The site on this TerB family tellurite resistance protein, from Myxococcia, posed a problem of mixed chemistry. Its helices presented leucine, isoleucine, valine and alanine side chains, bordered by acidic residues and a few arginines. A binder had to cover that greasy surface without stranding the charges around it. The starting point was a helical minibinder of 90 residues.

Target sequence: MAAMNAQQESMVKSLVAVAWADGRMEQEESEVVQALVSAFEIAPEDVEAVLEYARTPRTLDDAPIAGLTPEQRKTLLEHAVILTYIDGEQDAQERAVLRDLIGRLGLSEEEAATILVTAEERARRLLDLL

Starting binder sequence: MSRLEKVAELFIDVIKRMVPEISKKEVKEVRKLFQKLIKRFRKENPNPGPDELMFQSLVLGVLAIQILRLLLKIYKAKRKKKGGKGKNNN

A model of the two together, with the target as the first chain:
């Protein structure tokens, strides 16, 4: 099956931390984020811990990025861009959160810029043209 | 049912729980939006790996949040109108 392994647990937790850091986690966002966690095939013994992680306020300091490979860090940034499009476009705070994340991930400015442009274009294409 | 279709159904369940006023017609329209997005994902990448599936699930989740916010705005306004105002009502 297309099961997600325990390494993807760190990715999921990091994305949750990004969502909280944006300061826009209200009840409806939290319910969808928890459904997302349930949809990812995390090991059964770990699912409740990840759900509790998702229900607790987080900052980027809480994101377990140290265990991510360089490629996973790039993937995390790409995915984090999508989360900042919940309102249909980024604002200044969402851009600041992404900039902080980029610094923590240790990505070069060139790598990060390429990822941001590509992910933003894809998000806009997928979400705006429905 | 595909993996992404199962994810979309989980989001539909959230929407129904949070907006109990939603009609069967509205649910059908929401499902059509998710299916349209899923078809677009298949067009872009017919054989997605785990990272791509996570990305696609996140996009569905963003769409779900946008839909939920719109519906709550509509139905919270209707709840407030019914409870508070207007000589035209009864």
């Amino acid at each position: 099956m297309a099961a997600m392994n325990a390494q993807q647990e760190s990715m999921v937790k990091s994305l949750v931390a990004v969502a909280w850091a944006d300061g826009r986690m209200e009840q409806e966002e939290s319910e969808v984020v928890q459904a997302l966690v349930s949809a990812f095939e995390i090991a059964p013994e770990d699912v409740e811990a990840v759900l509790e992680y998702a229900r607790t306020p987080r900052t980027l300091d809480d994101a377990p990025i140290a265990g991510l490979t360089p490629e996973q860090r790039k993937t995390l940034l790409e995915h984090a861009v999508i989360l900042t499009y919940i309102d249909g476009e980024q604002d200044a705070q969402e851009r600041a959160v992404l900039r902080d994340l980029i610094g923590r991930l240790g990505l070069s400015e060139e790598e990060a810029a390429t990822i941001l442009v590509t992910a933003e274009e894809r998000a806009r294409r997928l979400l705006d043209l429905l | 049912m595909s993996r992404l279709e199962k994810v979309a159904e989980l989001f539909i369940d959230v929407i129904k729980r949070m907006v109990p006023e939603i009609s069967k017609k509205e649910v059908k329209e929401v499902r059509k939006l998710f299916q349209k997005l899923i078809k677009r994902f298949r067009k872009e990448n017919p054989n997605p790996g785990p990272d791509e599936l996570m990305f696609q699930s996140l996009v569905l989740g963003v769409l779900a949040i946008q839909i939920l916010r719109l519906l709550l705005k509509i139905y919270k306004a209707k709840r407030k109108k019914k409870g508070g105002k207007g000589k035209n009502n009864n």

All structures, and all verdicts on whether binding rose, fell or held, were computed rather than measured.

The binder's third helix lay along target His79, Ile82 and Ile86, while its first helix covered target Val32 to Ala39 and its second met the target's C-terminal helix. Each mutant was made from, and compared with, the best design so far, the incumbent.

## Mutant 1: L63Y and I65V

After L63Y and I65V, the binder showed a predicted gain in affinity over the starting design. Both edits lay in the third helix. Leu63 had touched only target Leu130, whereas tyrosine also reached Leu126 and Leu127 and hydrogen-bonded to the backbone there, plausibly capping the target's last helix. Val65 kept the isoleucine's partners, target Glu29, Val32 and Ile86. The tyrosine looked the likelier contributor, though neither edit was tested alone. Both were carried forward.

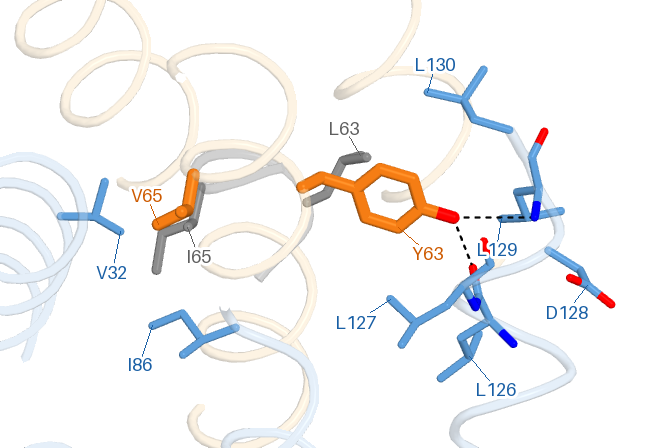
L63Y and I65V with target Val32, Ile86 and Leu126 to Leu130; old side chains are gray, new ones orange and target residues blue. The close-ups each come from a single predicted structure, whose polar contacts are dashed; only those that persist from model to model count as bonds in the text.

## Mutant 2: F55L

It seemed that F55L, placed in the incumbent, was highly unfavorable to predicted binding. The binder's Phe55, in the third helix, had nestled among target His79, Ile82, Arg122 and Leu126. The mutant could not be docked with confidence, leaving no contacts to compare. Presumably leucine filled this hollow less well than a broad, flat ring.

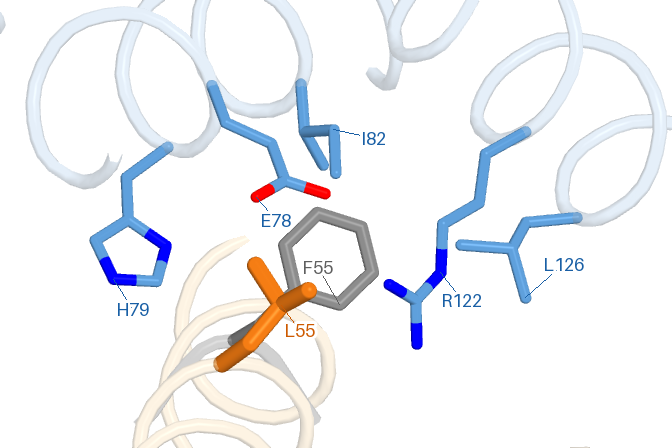
F55L with target His79, Ile82, Arg122 and Leu126.

## Mutant 3: F55L and L68I

Owing to F55L and L68I, the modelled complex weakened sharply. Binder Leu68, farther along the third helix, had rested against target Glu28, but again no reliable placement emerged. Since F55L alone had done the same, this said little about the isoleucine.

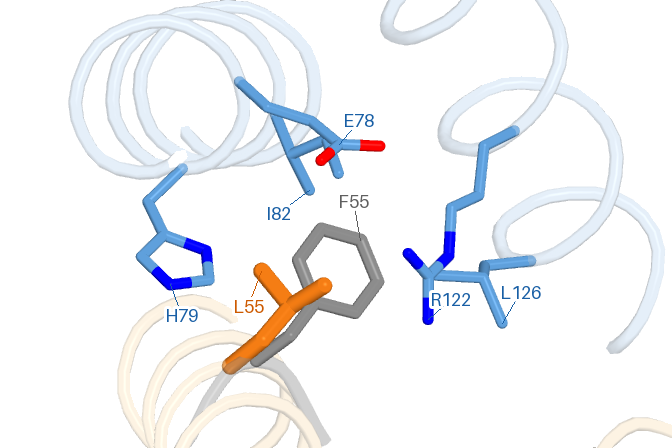
F55L with target Glu78, His79, Ile82, Arg122 and Leu126.

## Mutant 4: D51L, F55L and G61A

After D51L, F55L and G61A, the binder showed a large predicted loss in affinity. This time Leu55 could be placed, against target His79, Ile82 and Arg122, but it fell short of Leu126. Leu51 gave up the aspartate's contact with target Thr75 and its backbone hydrogen bond to His79, while Ala61 only grazed target Val32 and Leu36. The added hydrophobic groups apparently could not make up for the missing ring.

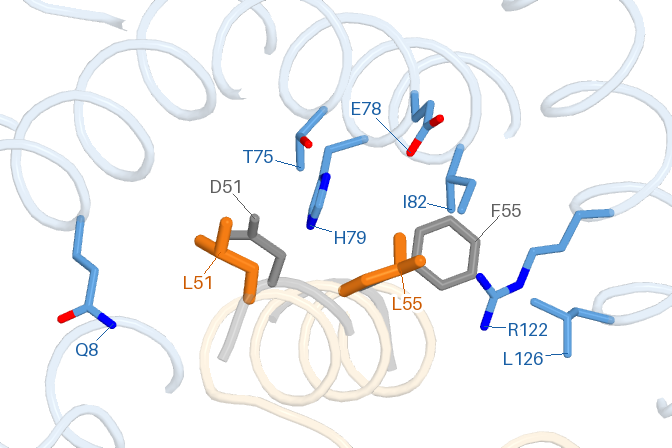
F55L and D51L with target Thr75, His79, Ile82, Arg122 and Leu126.

## Mutant 5: K6R, L68I and L72K

The combination of K6R, L68I and L72K appeared favorable to binding in the model. Binder Leu72 had leaned on target Glu28, and lysine turned that contact into a salt bridge, a natural fit for this acidic rim. Ile68 stayed against the same glutamate, and Arg6 in the first helix, like the lysine before it, had no lasting partner. The salt bridge was a plausible but unisolated cause. All three edits joined the incumbent.

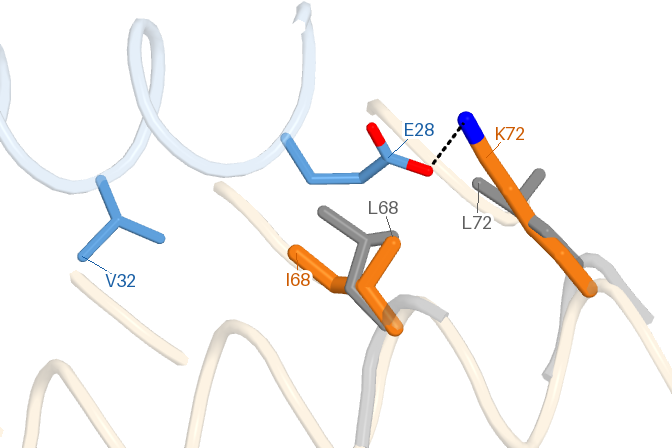
L68I and L72K with target Glu28 and Val32.

## Mutant 6: R40K

With R40K, the complex was predicted to weaken greatly. Arg40, in the binder's second helix, had formed a salt bridge with target Asp128, while lysine made no persistent contact. Binder Leu33 and Phe41 also let go of target Leu129 and Leu126. In this particular pose, arginine's longer reach may have helped hold the second helix down.

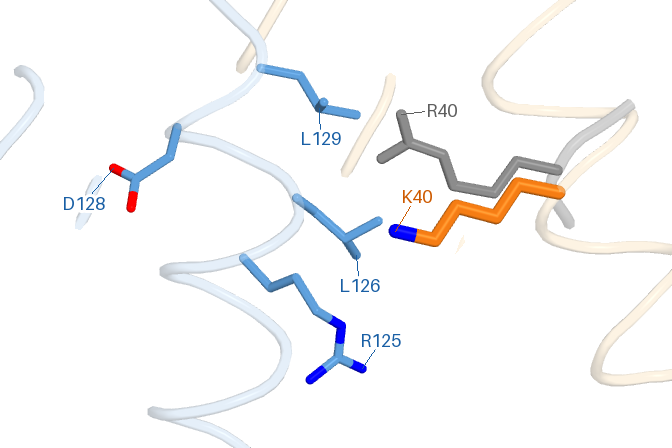
R40K with target Arg125, Leu126, Asp128 and Leu129.

## Mutant 7: L33F and E52D

After L33F and E52D, predicted affinity fell far below the incumbent's. Phe33, in the second helix, added target Leu130 to the leucine's contact with Leu129. Asp52, in the third, lost the glutamate's salt bridge to target Arg122, probably for want of length. Bridges from binder Arg40 and Glu44 to target Asp128 and Arg125 also vanished, and the blame could not be divided between the edits.

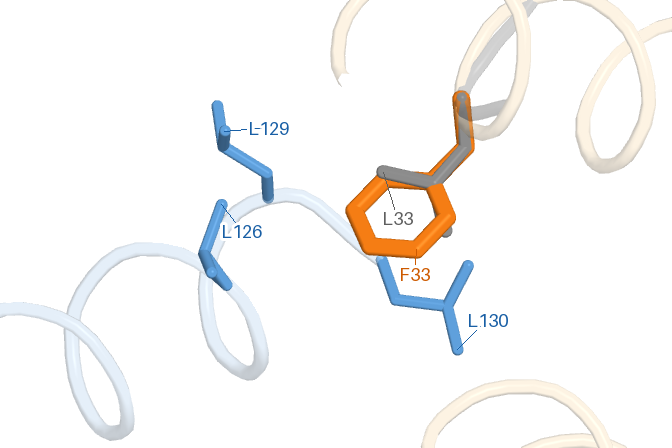
L33F with target Leu126, Leu129 and Leu130, the old binder laid onto the new pose.

## Mutant 8: V59Y and Q66Y

Together, V59Y and Q66Y seemed strongly unfavorable to computed binding. Tyr59 touched the same target residues as the valine, Ile82 and Leu126. Tyr66 lay against target Asp87, giving up the glutamine's hydrogen bond to the Ile86 backbone and its contact with Leu130. The binder shifted and shed salt bridges from its second helix, suggesting that the third helix could not accommodate both rings where it had sat.

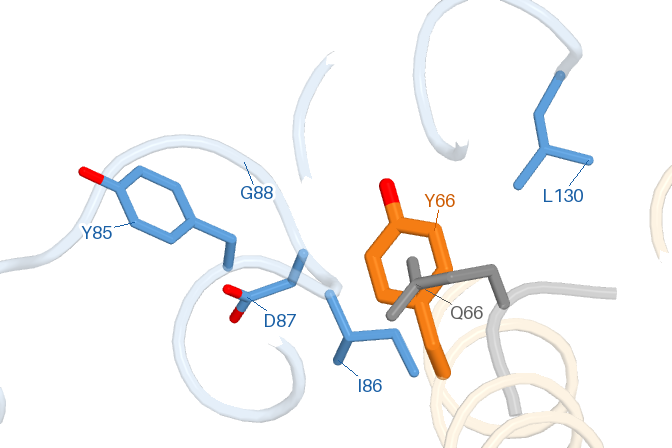
Q66Y with target Tyr85, Ile86, Asp87 and Leu130.

## Mutant 9: L33N, L37H and R69I

Owing to L33N, L37H and R69I, the predicted complex weakened severely. Both binder leucines had touched target Leu129; Asn33 disengaged, and His37 merely brushed Leu126. Binder Arg69 had bridged to target Glu29 and hydrogen-bonded to the Asp87 backbone, neither of which isoleucine could do. The chemistry looked backwards at both ends, with polar groups facing leucines and a hydrocarbon facing acids.

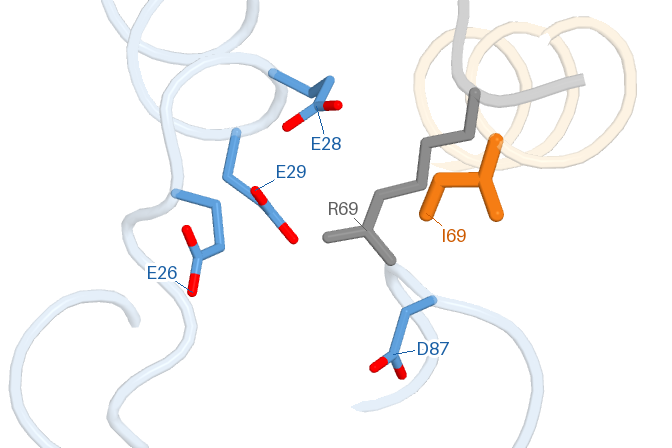
R69I with target Glu26, Glu28, Glu29 and Asp87.

## Mutant 10: N88S

After N88S, the binder's predicted affinity was about level with the incumbent's. The position lay in the binder's C-terminal tail, where neither asparagine nor serine engaged the target. The edit was not kept.

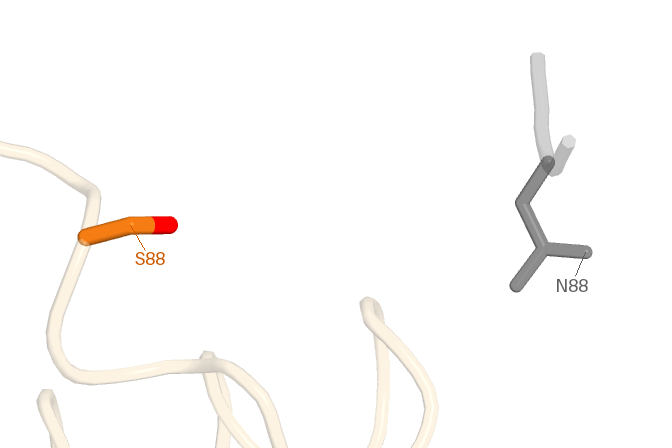
N88S, with the old binder laid onto the new pose and no target residue near enough to draw.

## Mutant 11: L10E, E44D and A64V

The set L10E, E44D and A64V appeared very unfavorable to modelled binding. Glu10, in the first helix, still met target Ala39, but set a charge against a methyl group. The shorter Asp44 lost the glutamate's salt bridge to target Arg125, and binder Arg3 lost its own to Glu41. Val64 made firmer contact with target Val32 than alanine had, apparently too little to compensate.

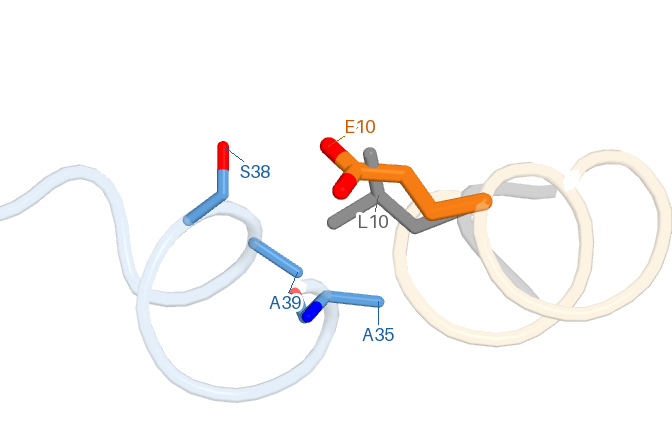
L10E with target Ala35, Ser38 and Ala39.

## Mutant 12: S57Q

Owing to S57Q, the complex was predicted to strengthen. Ser57, in the third helix, had only skimmed target Leu36 and Phe40. The longer glutamine lay against target Ala39 and hydrogen-bonded to its backbone, near the end of a helix, where carbonyls often lack partners.

The binder also resettled. Its Arg6 and Val7 reached target Glu41, Leu10 moved from Ala39 to Ser38, and Phe11 left Val32 and Leu36. The gain may have come from this rearrangement as much as from the new bond. This mutant became the incumbent.

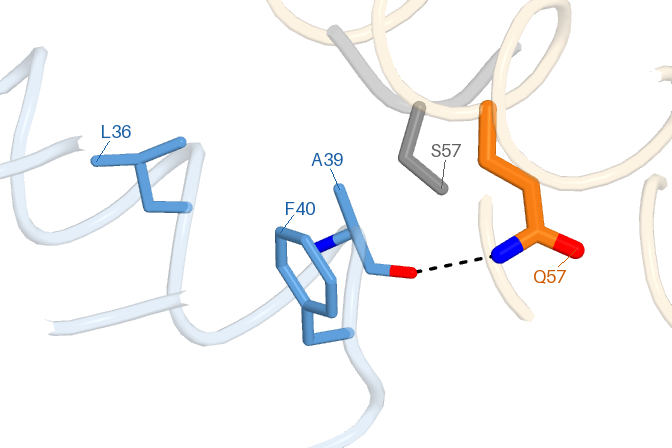
S57Q with target Leu36, Ala39 and Phe40.

## Mutant 13: L58Y

After L58Y, the binder showed a steep loss in predicted affinity. Binder Leu58 had sat centrally among target Ala39, His79 and Ile82. Tyrosine kept the latter two, reached Leu36 and Phe40, and hydrogen-bonded to the His79 backbone. However, binder Leu10, Val14 and Met54 lost their contacts with target Ser38, Gln34 and His79, respectively. The bulkier ring may have pried its neighbors away.

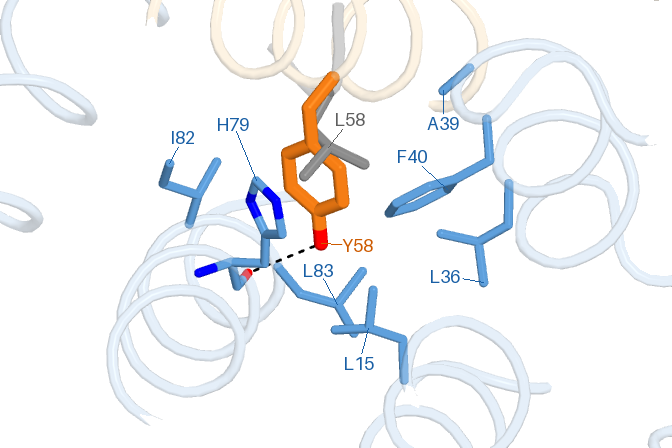
L58Y with target Leu36, Ala39, Phe40, His79 and Ile82.

## Mutant 14: F11L

It seemed that F11L was largely inconsequential for predicted binding. Leucine kept the phenylalanine's contacts with target Ala35 and Ser38, losing Ala39, and binder Leu10 and Leu58 loosened a little. This shallow patch under the first helix apparently did not require a ring. The incumbent retained Phe11.

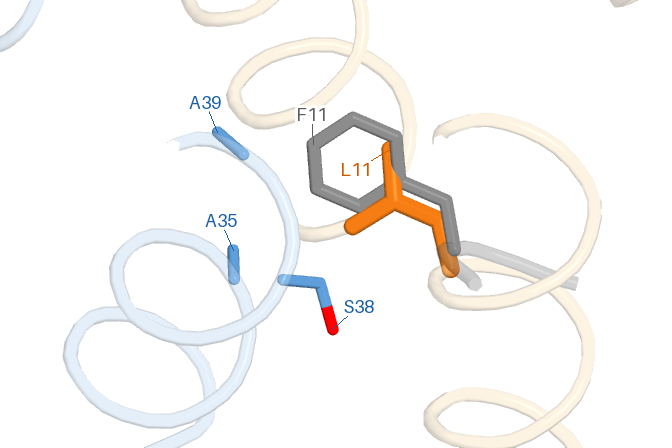
F11L with target Ala35, Ser38 and Ala39.

## Mutant 15: R40K, Q57R and V59A

With R40K, Q57R and V59A, the modelled complex stayed about as strong as before. Arg57 preserved the hydrogen bond to the target Ala39 backbone and added a salt bridge to Glu41. Ala59 kept target Leu126 but lost Ile82 and Leu127, so gains and losses may have cancelled.

Binder Arg40 now only rested on target Leu129, leaving no Asp128 bridge to forfeit, and lysine found the Arg125 backbone. That could explain why R40K was tolerated here. None of the edits was kept.

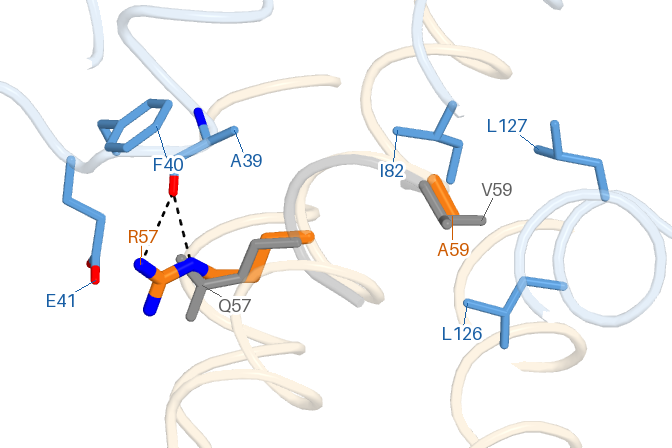
Q57R and V59A with target Ala39, Glu41, Ile82, Leu126 and Leu127.

## Mutant 16: F55Y

After F55Y, the binder was predicted to lose affinity relative to the incumbent. Tyrosine held on to target Ile82 and Arg122 but lost the phenylalanine's contacts with Ala123 and Leu126. Its hydroxyl found no hydrogen-bond partner on the target and probably kept the ring from seating fully.

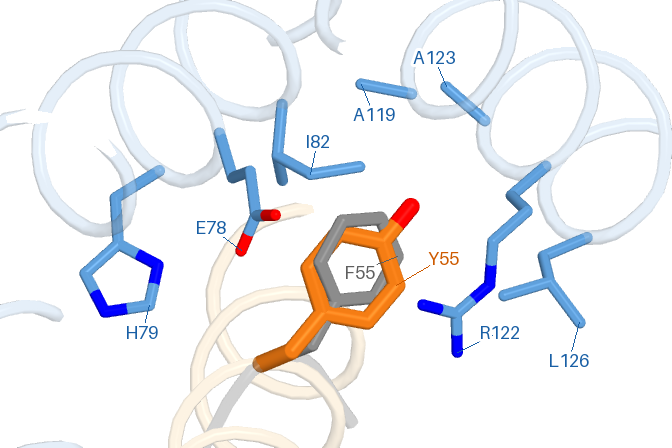
F55Y with target Ile82, Arg122, Ala123 and Leu126.

## Mutant 17: R3Y and E52Y

The pairing of R3Y and E52Y seemed deeply unfavorable to predicted binding. Binder Arg3 and Glu52 had formed salt bridges with target Glu41 and Arg122. The tyrosines still touched those partners, and Tyr3 hydrogen-bonded to Glu41, but neither offered a complementary charge, which probably mattered. Binder Val7, Leu10 and Gln57 also lost contacts.

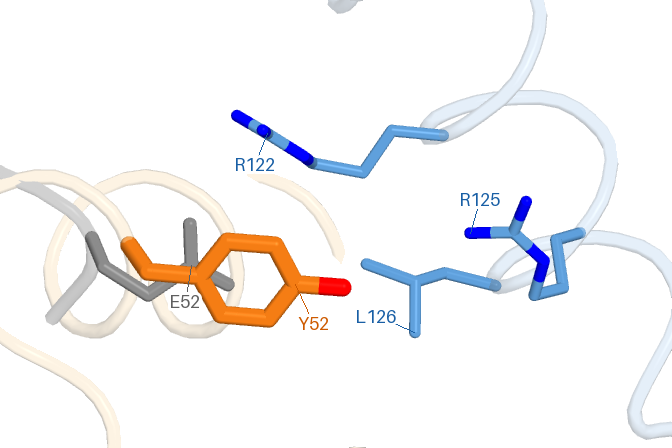
E52Y with target Arg122, Arg125 and Leu126.

## What the target asked of a binder

The best design was mutant 12, carrying K6R, S57Q, L63Y, I65V, L68I and L72K. It was predicted to bind far better than the starting design, and its interface was modelled with confidence.

Final binder sequence: MSRLERVAELFIDVIKRMVPEISKKEVKEVRKLFQKLIKRFRKENPNPGPDELMFQQLVLGVYAVQIIRLLKKIYKAKRKKKGGKGKNNN

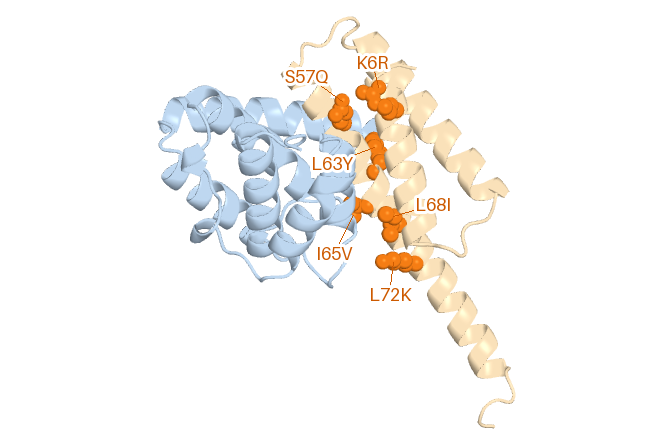
The final complex, with the target pale blue, the binder pale orange and side chains that differ from the start shown as orange spheres.

The predictions favored a closely fitted hydrophobic core on the binder's third helix. Phe55, against target Ile82, Arg122, Ala123 and Leu126, outperformed both leucine and tyrosine, and position 58 preferred leucine to tyrosine. Binder Val59, Val62 and Val65 completed the cover over target Ile82 and Ile86. At the edges, the favored designs offered hydrogen bonds to the target's backbone: Gln57 to Ala39, Tyr63 to Leu126 and Leu127, and Gln66 to Tyr85 and Ile86.

Around this core, the models favored long, complementary charges, though the evidence came mostly from combined edits. Binder Arg3 and Arg6 met target Glu41, Glu52 met Arg122, and Arg69 and Lys72 faced the acidic patch around target Glu31. Binder position 11 and the tail tolerated the changes tried, while position 40 seemed to depend on context. The predictions argued against crowding the core, placing polar groups against the target's hydrophobic surface, and shortening or neutralizing side chains that held salt bridges.